The problem on this face of the ribosomal silencing factor RsfS, from Bacillota, is one of mixed chemistry. An exposed strand carries a run of charged side chains, right beside a patch of aromatic and aliphatic ones. A binder has to pair with the polar groups it buries while covering the nonpolar surface.

The target sequence is: MLTPREIADTAVKTLDAKQAKDIKLLHTTDLTVLADYFIICTATSSTHVKTLTDEVDKALSELGEPPLRREGYRGGGWILLDFGCVIVHIFQQDMREFYNLEHLWSDAEEISLSALPGPTA

The starting nanobody, numbered sequentially rather than by an antibody scheme, is: DVQLVESGGGLVQPGGSLRLSCAASGRTFSNNGYGWFRQAPGKAREFVVAIGNDGHTADAVSLEGRFTISRDNAKNTVYLQINSLRPEDTAVYYCASGRKLKPGLLYDEKSYDYWGQGTLVTVSS

All structures and binding outcomes here are computed, not measured. The nanobody's CDR2 runs along the target strand from R70 to G72, framework residues F47 and V61 meet target R69, and CDR3 reaches target E71 and W78. Replacements are always in the binder, and each variant is made from and compared with the reference, the best design so far.

With H56L/T57H/A58D in CDR2, predicted binding drops sharply. The model cannot place this variant reliably, so we have only the old contacts to go on. Binder H56 hydrogen-bonds to target E71, T57 pairs backbone to backbone with target G72, and A58 rests on E71. Removing a hydrogen-bond partner of that glutamate while putting an acid beside it is plausibly costly.

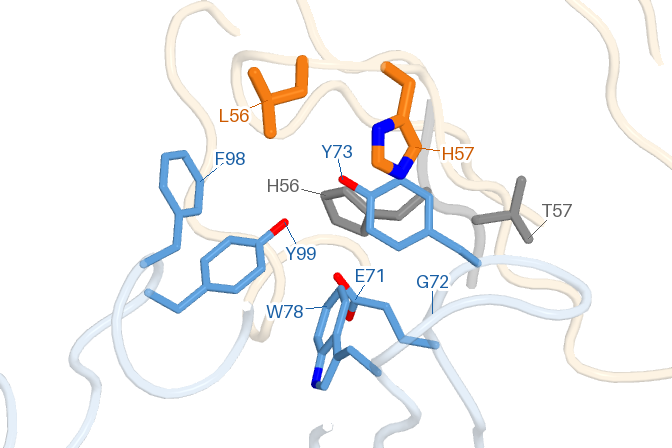
H56L and T57H laid onto the earlier pose near target E71, G72, Y73 and W78, with old side chains gray, new ones orange and target residues blue. In every panel, a dashed line is a polar contact in that particular model; the text follows the consensus of the predictions, so the two can differ.

Predicted binding for D54N/P103I/G104N is far weaker than for the reference, again without a dependable pose. Binder D54 had hydrogen-bonded to target Y73 and Y99. In CDR3, P103 lay against target W78, Y99 and L101, and the G104 backbone bonded to target E71. Replacing both proline and glycine may reshape the loop.

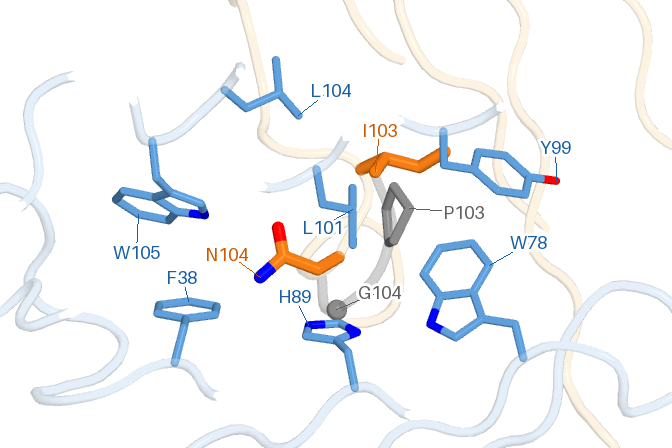
P103I and G104N near target W78, Y99, L101 and L104.

T57G/G104S/Y107K is predicted to be very harmful, and its placement is uncertain. Glycine could loosen the CDR2 strand, while lysine puts a positive charge where binder Y107 leaned on target R69.

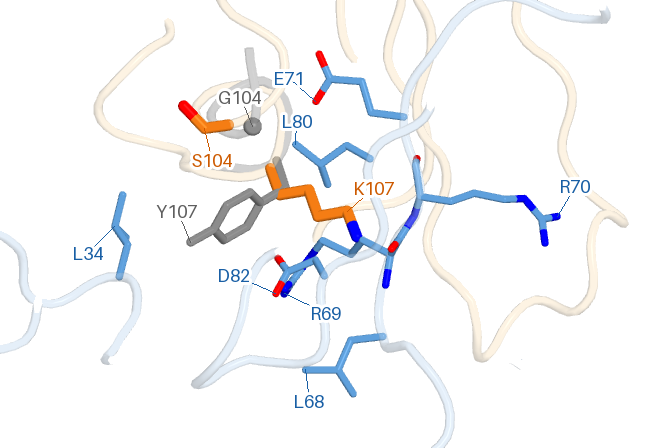
G104S and Y107K laid onto the earlier pose near target R69, E71, L80 and D82.

In the presence of Y34M/D59E, modelled binding appears enhanced, and this becomes the reference. Binder position 34, in CDR1, makes no lasting target contact with either side chain. E59 in CDR2 keeps the backbone hydrogen bond and salt bridge that D59 made with target R70, but packs less against it. The longer acid might reach the arginine more comfortably, but the contacts show no clear gain and neither replacement can claim the credit.

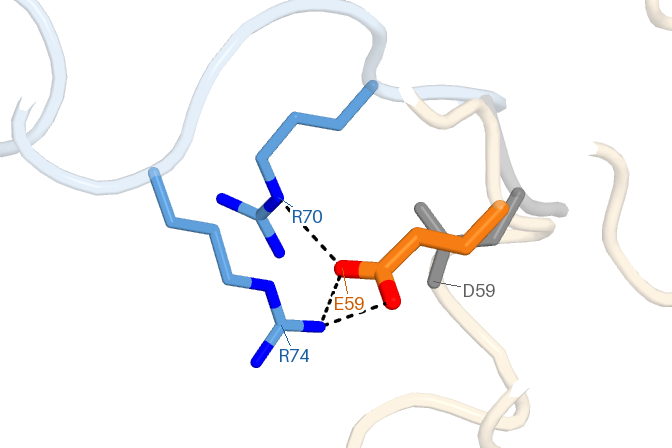
D59E with target R70 and R74.

Expected binding falls steeply with H56L/P103H/K110G, and no convincing pose emerges. Binder K110 had no steady hold on the target, so suspicion falls on the other two positions, which both touched target W78.

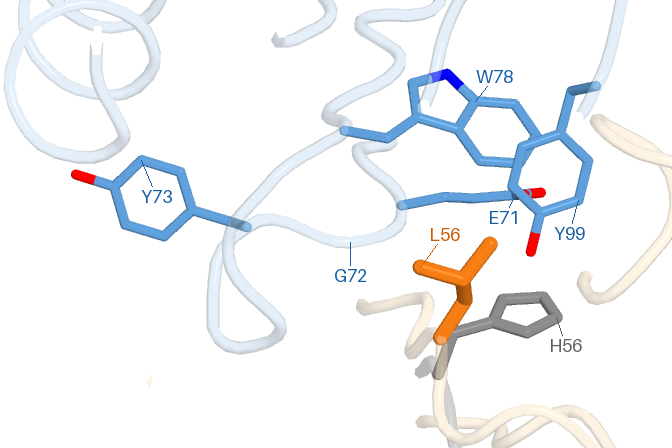
H56L near target E71, G72, Y73, W78 and Y99.

H56L alone gives weaker predicted binding than the reference. Leucine covers the same target residues as histidine, E71, G72, Y73 and W78, but cannot hydrogen-bond to E71. Binder T57 gains a bond to the target G72 backbone and V61 now touches target R70, yet in this setting these apparently do not repay the lost bond.

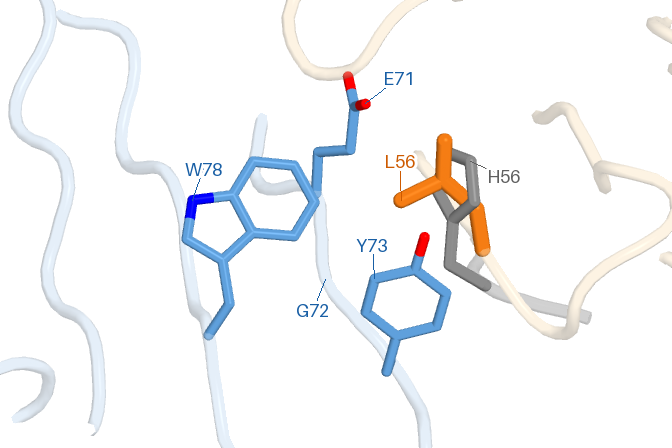
H56L against target E71, G72, Y73 and W78.

H56L/P103H is computed to be severely detrimental, leaving no trustworthy pose. The earlier collapse therefore did not require K110G. Since H56L alone costs less, P103H adds damage here, perhaps by removing the proline's fit against target W78 and Y99.

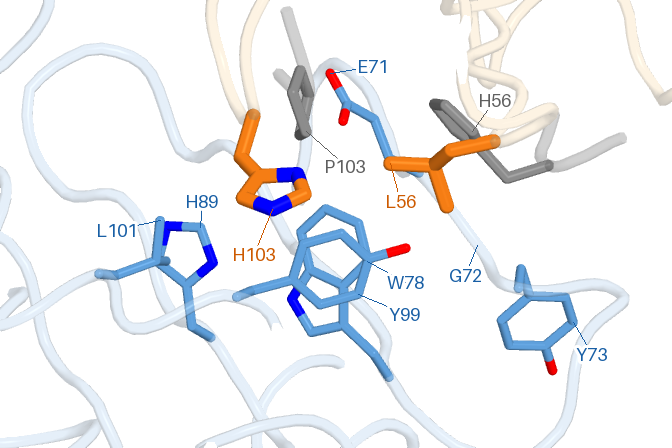
P103H and H56L near target E71, W78, Y99 and L101.

With L106Y, modelled binding appears greatly diminished, and the complex is poorly defined. Binder L106, in CDR3, sat against target E71. A tyrosine ring may be too bulky for that space.

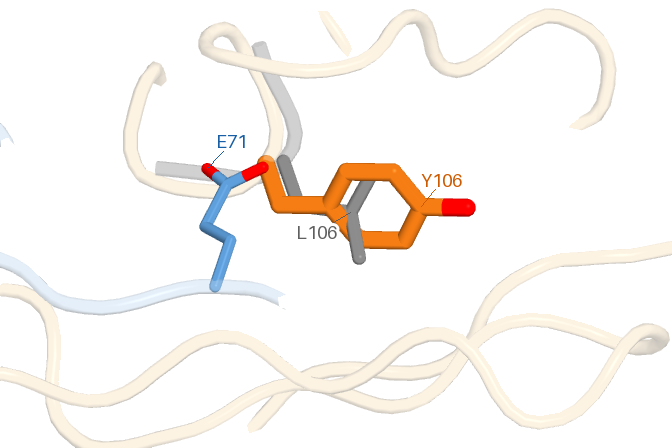
L106Y beside target E71.

Predicted binding goes up with K102R, which joins the reference. The CDR3 lysine only grazed target E71, whereas the arginine lies against target L104, and binder V61 picks up target R70. No new salt bridge appears, so the benefit probably comes from the larger side chain reaching the helical patch.

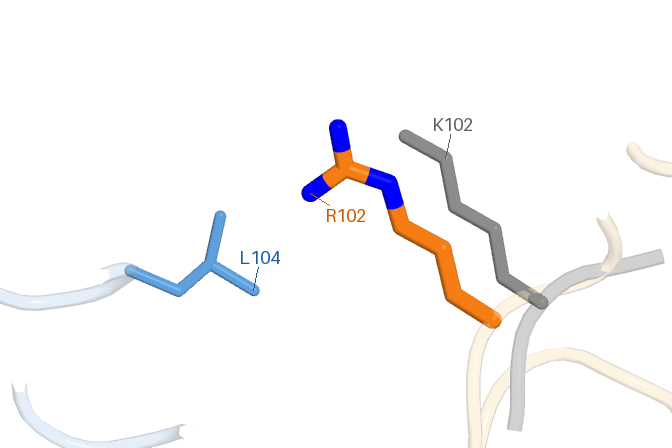
K102R beside target L104.

On this new reference, H56L/P103H binds far more weakly in the prediction and cannot be placed with confidence. Binder R102 evidently does not make up for losing the histidine's bond to target E71 and the proline's contact with target W78 and Y99.

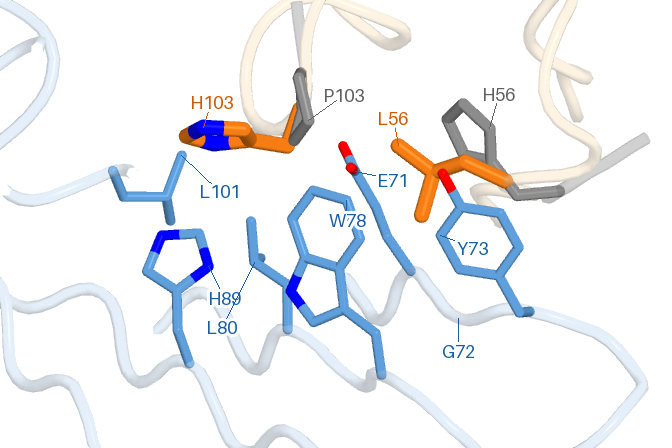
H56L and P103H near target E71, Y73, W78 and L101.

H56L by itself is predicted to be harmful here too. The leucine keeps the packing and gives up the bond to target E71. Binder T57 and E59 gain contacts with target G72 and R70 respectively, while F47 loses target R69.

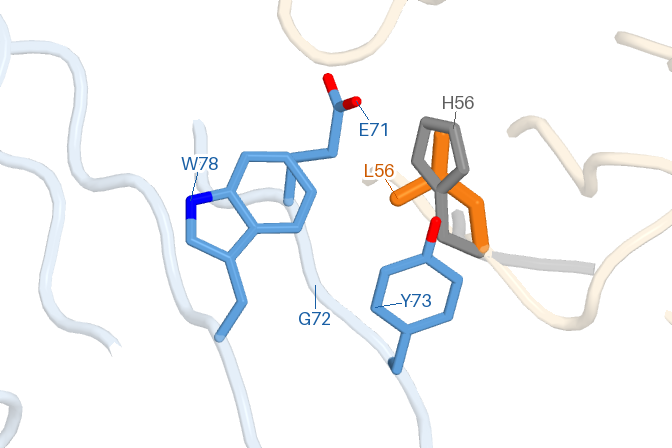
H56L with target E71, G72, Y73 and W78.

With T57R/L106N/Y107Q, computed binding appears much reduced, and the pose is unreliable. Two large CDR3 side chains that covered target E71 and R69 become polar amides, likely poorer covers. The new arginine might also be repelled by target R74.

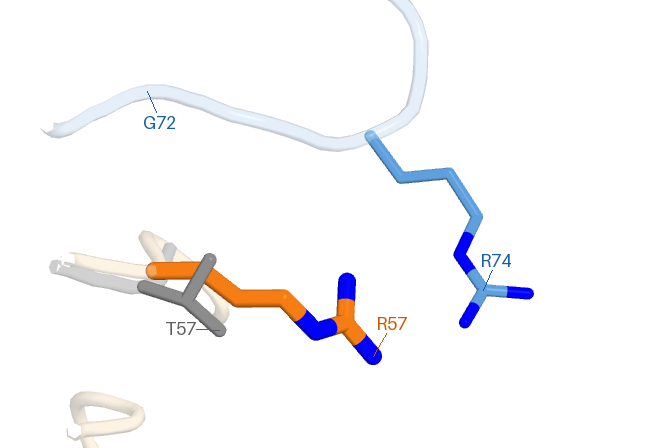
T57R near target G72 and R74.

Expected binding plunges with E59D/L106D, which yields no settled complex. Aspartate at binder position 59 already paired with target R70 in the starting design. L106D is thus the likelier culprit, since it sets a carboxylate against target E71.

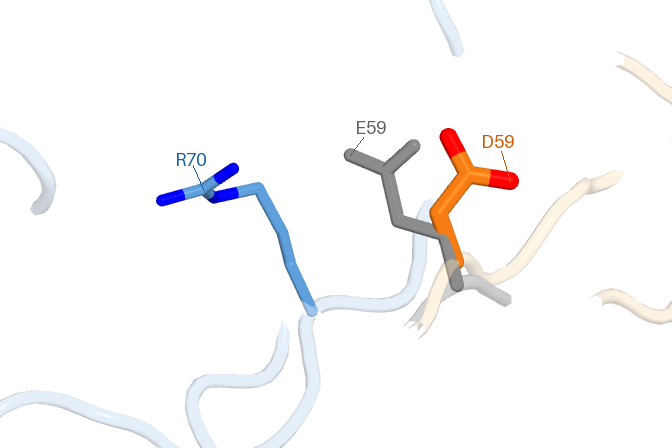
E59D laid onto the earlier pose beside target R70.

Predicted binding for H56L/P103H/G104Q is stronger than for the reference, and all three are carried forward. Binder L56 covers target G72, Y73 and W78 but no longer touches E71. H103 trades the proline's contacts for a hydrogen bond to the target Y99 backbone and packing on target L104. Binder Q104 only brushes E71, and the backbone bond that glycine made to it now comes from L106. Binder L105 moves from target L34 onto W78 and L80, while D54 loses its bond to target Y99.

The same reference fared very badly with just H56L/P103H, so G104Q makes the difference in this combination, though it is untested alone. With so little contact of its own, it probably acts by rearranging CDR3.

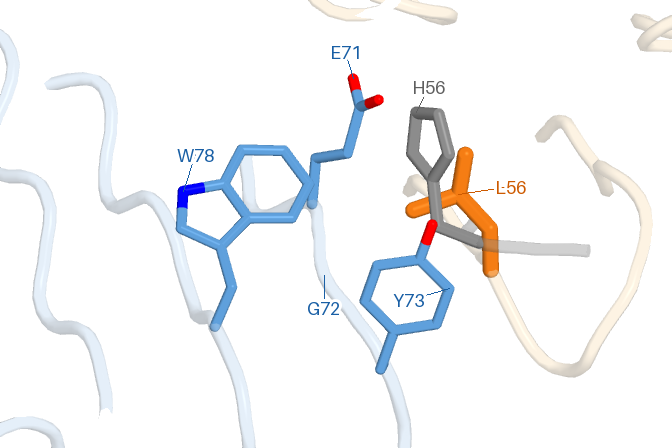
H56L among target E71, G72, Y73 and W78.

T57R/L106Q is predicted to do serious harm, with no credible pose. Binder T57 paired with target G72, and L106 both covered target E71 and bonded to it through the backbone. Other side chains could in principle keep those backbone bonds, so the loss more likely reflects fit or strand conformation.

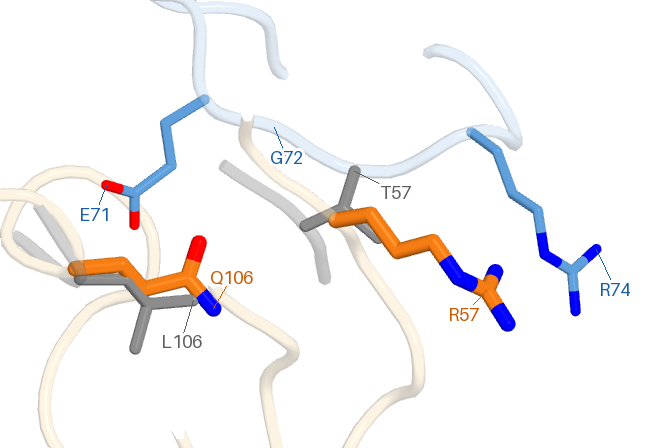
L106Q and T57R laid onto the earlier pose near target E71, G72 and R74.

In the presence of G55D/L105V/Y107R, modelled binding appears far weaker and the placement is doubtful. Binder G55 skimmed target G72, Y73 and R74, perhaps leaving little room for a side chain. Valine has less reach than L105, which spanned target E71, W78 and L80. Arginine removes a ring that lay across target R69, E71, L80 and D82 and hydrogen-bonded to D82. Any of these could contribute.

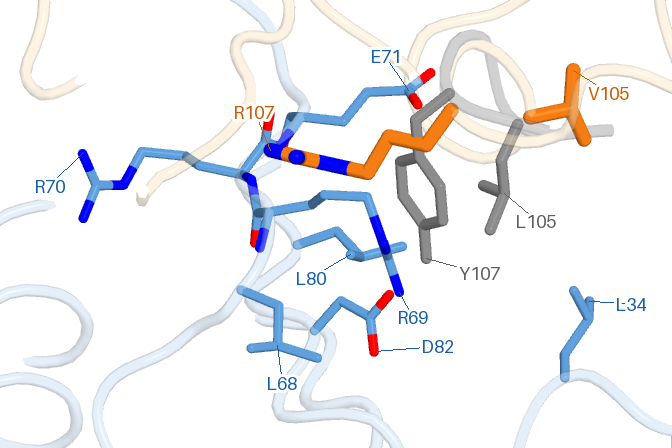
Y107R and L105V laid onto the earlier pose near target R69, E71, L80 and D82.

The best design overall carries Y34M/H56L/D59E/K102R/P103H/G104Q. It is predicted to bind far better than the start, with moderate confidence in the interface. Its sequence is: DVQLVESGGGLVQPGGSLRLSCAASGRTFSNNGMGWFRQAPGKAREFVVAIGNDGLTAEAVSLEGRFTISRDNAKNTVYLQINSLRPEDTAVYYCASGRKLRHQLLYDEKSYDYWGQGTLVTVSS

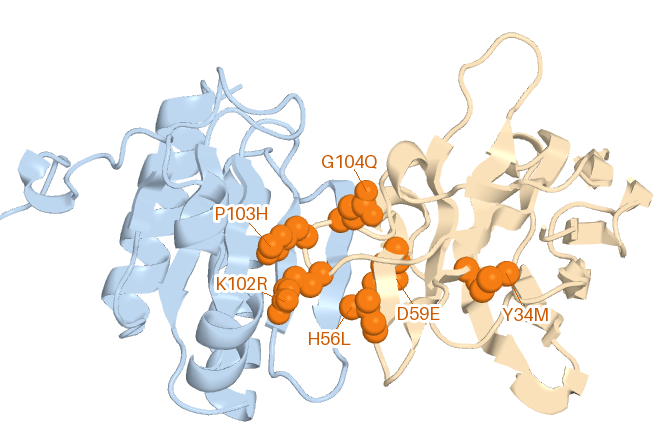
The whole final complex, with the target pale blue, the binder pale orange and the side chains that differ from the start as orange spheres.

The predictions favor a binder that pairs with the target's exposed strand, through the backbones of T57, E59 and V61 to target G72, R70 and L68, with an acid at position 59 for R70. They favor large, uncharged CDR3 side chains over the sheet: L105 on target W78 and L80, L106 on E71, and Y107 between R69 and D82. On the helical side, binder R102 now rests on target F98 and Y99, while H103 bonds to the Y99 backbone and covers target L104.

Target E71 seems to need both cover and well-placed hydrogen-bond donors. Binder position 56 is accordingly better left as histidine unless CDR3 changes with it, and L56 and H103 are favored only together with Q104. The predictions argue against acids next to target E71 and against tyrosine at binder position 106. Replacing T57 or Y107, or making L106 polar, also looks unwise, although those changes were only tried in combinations.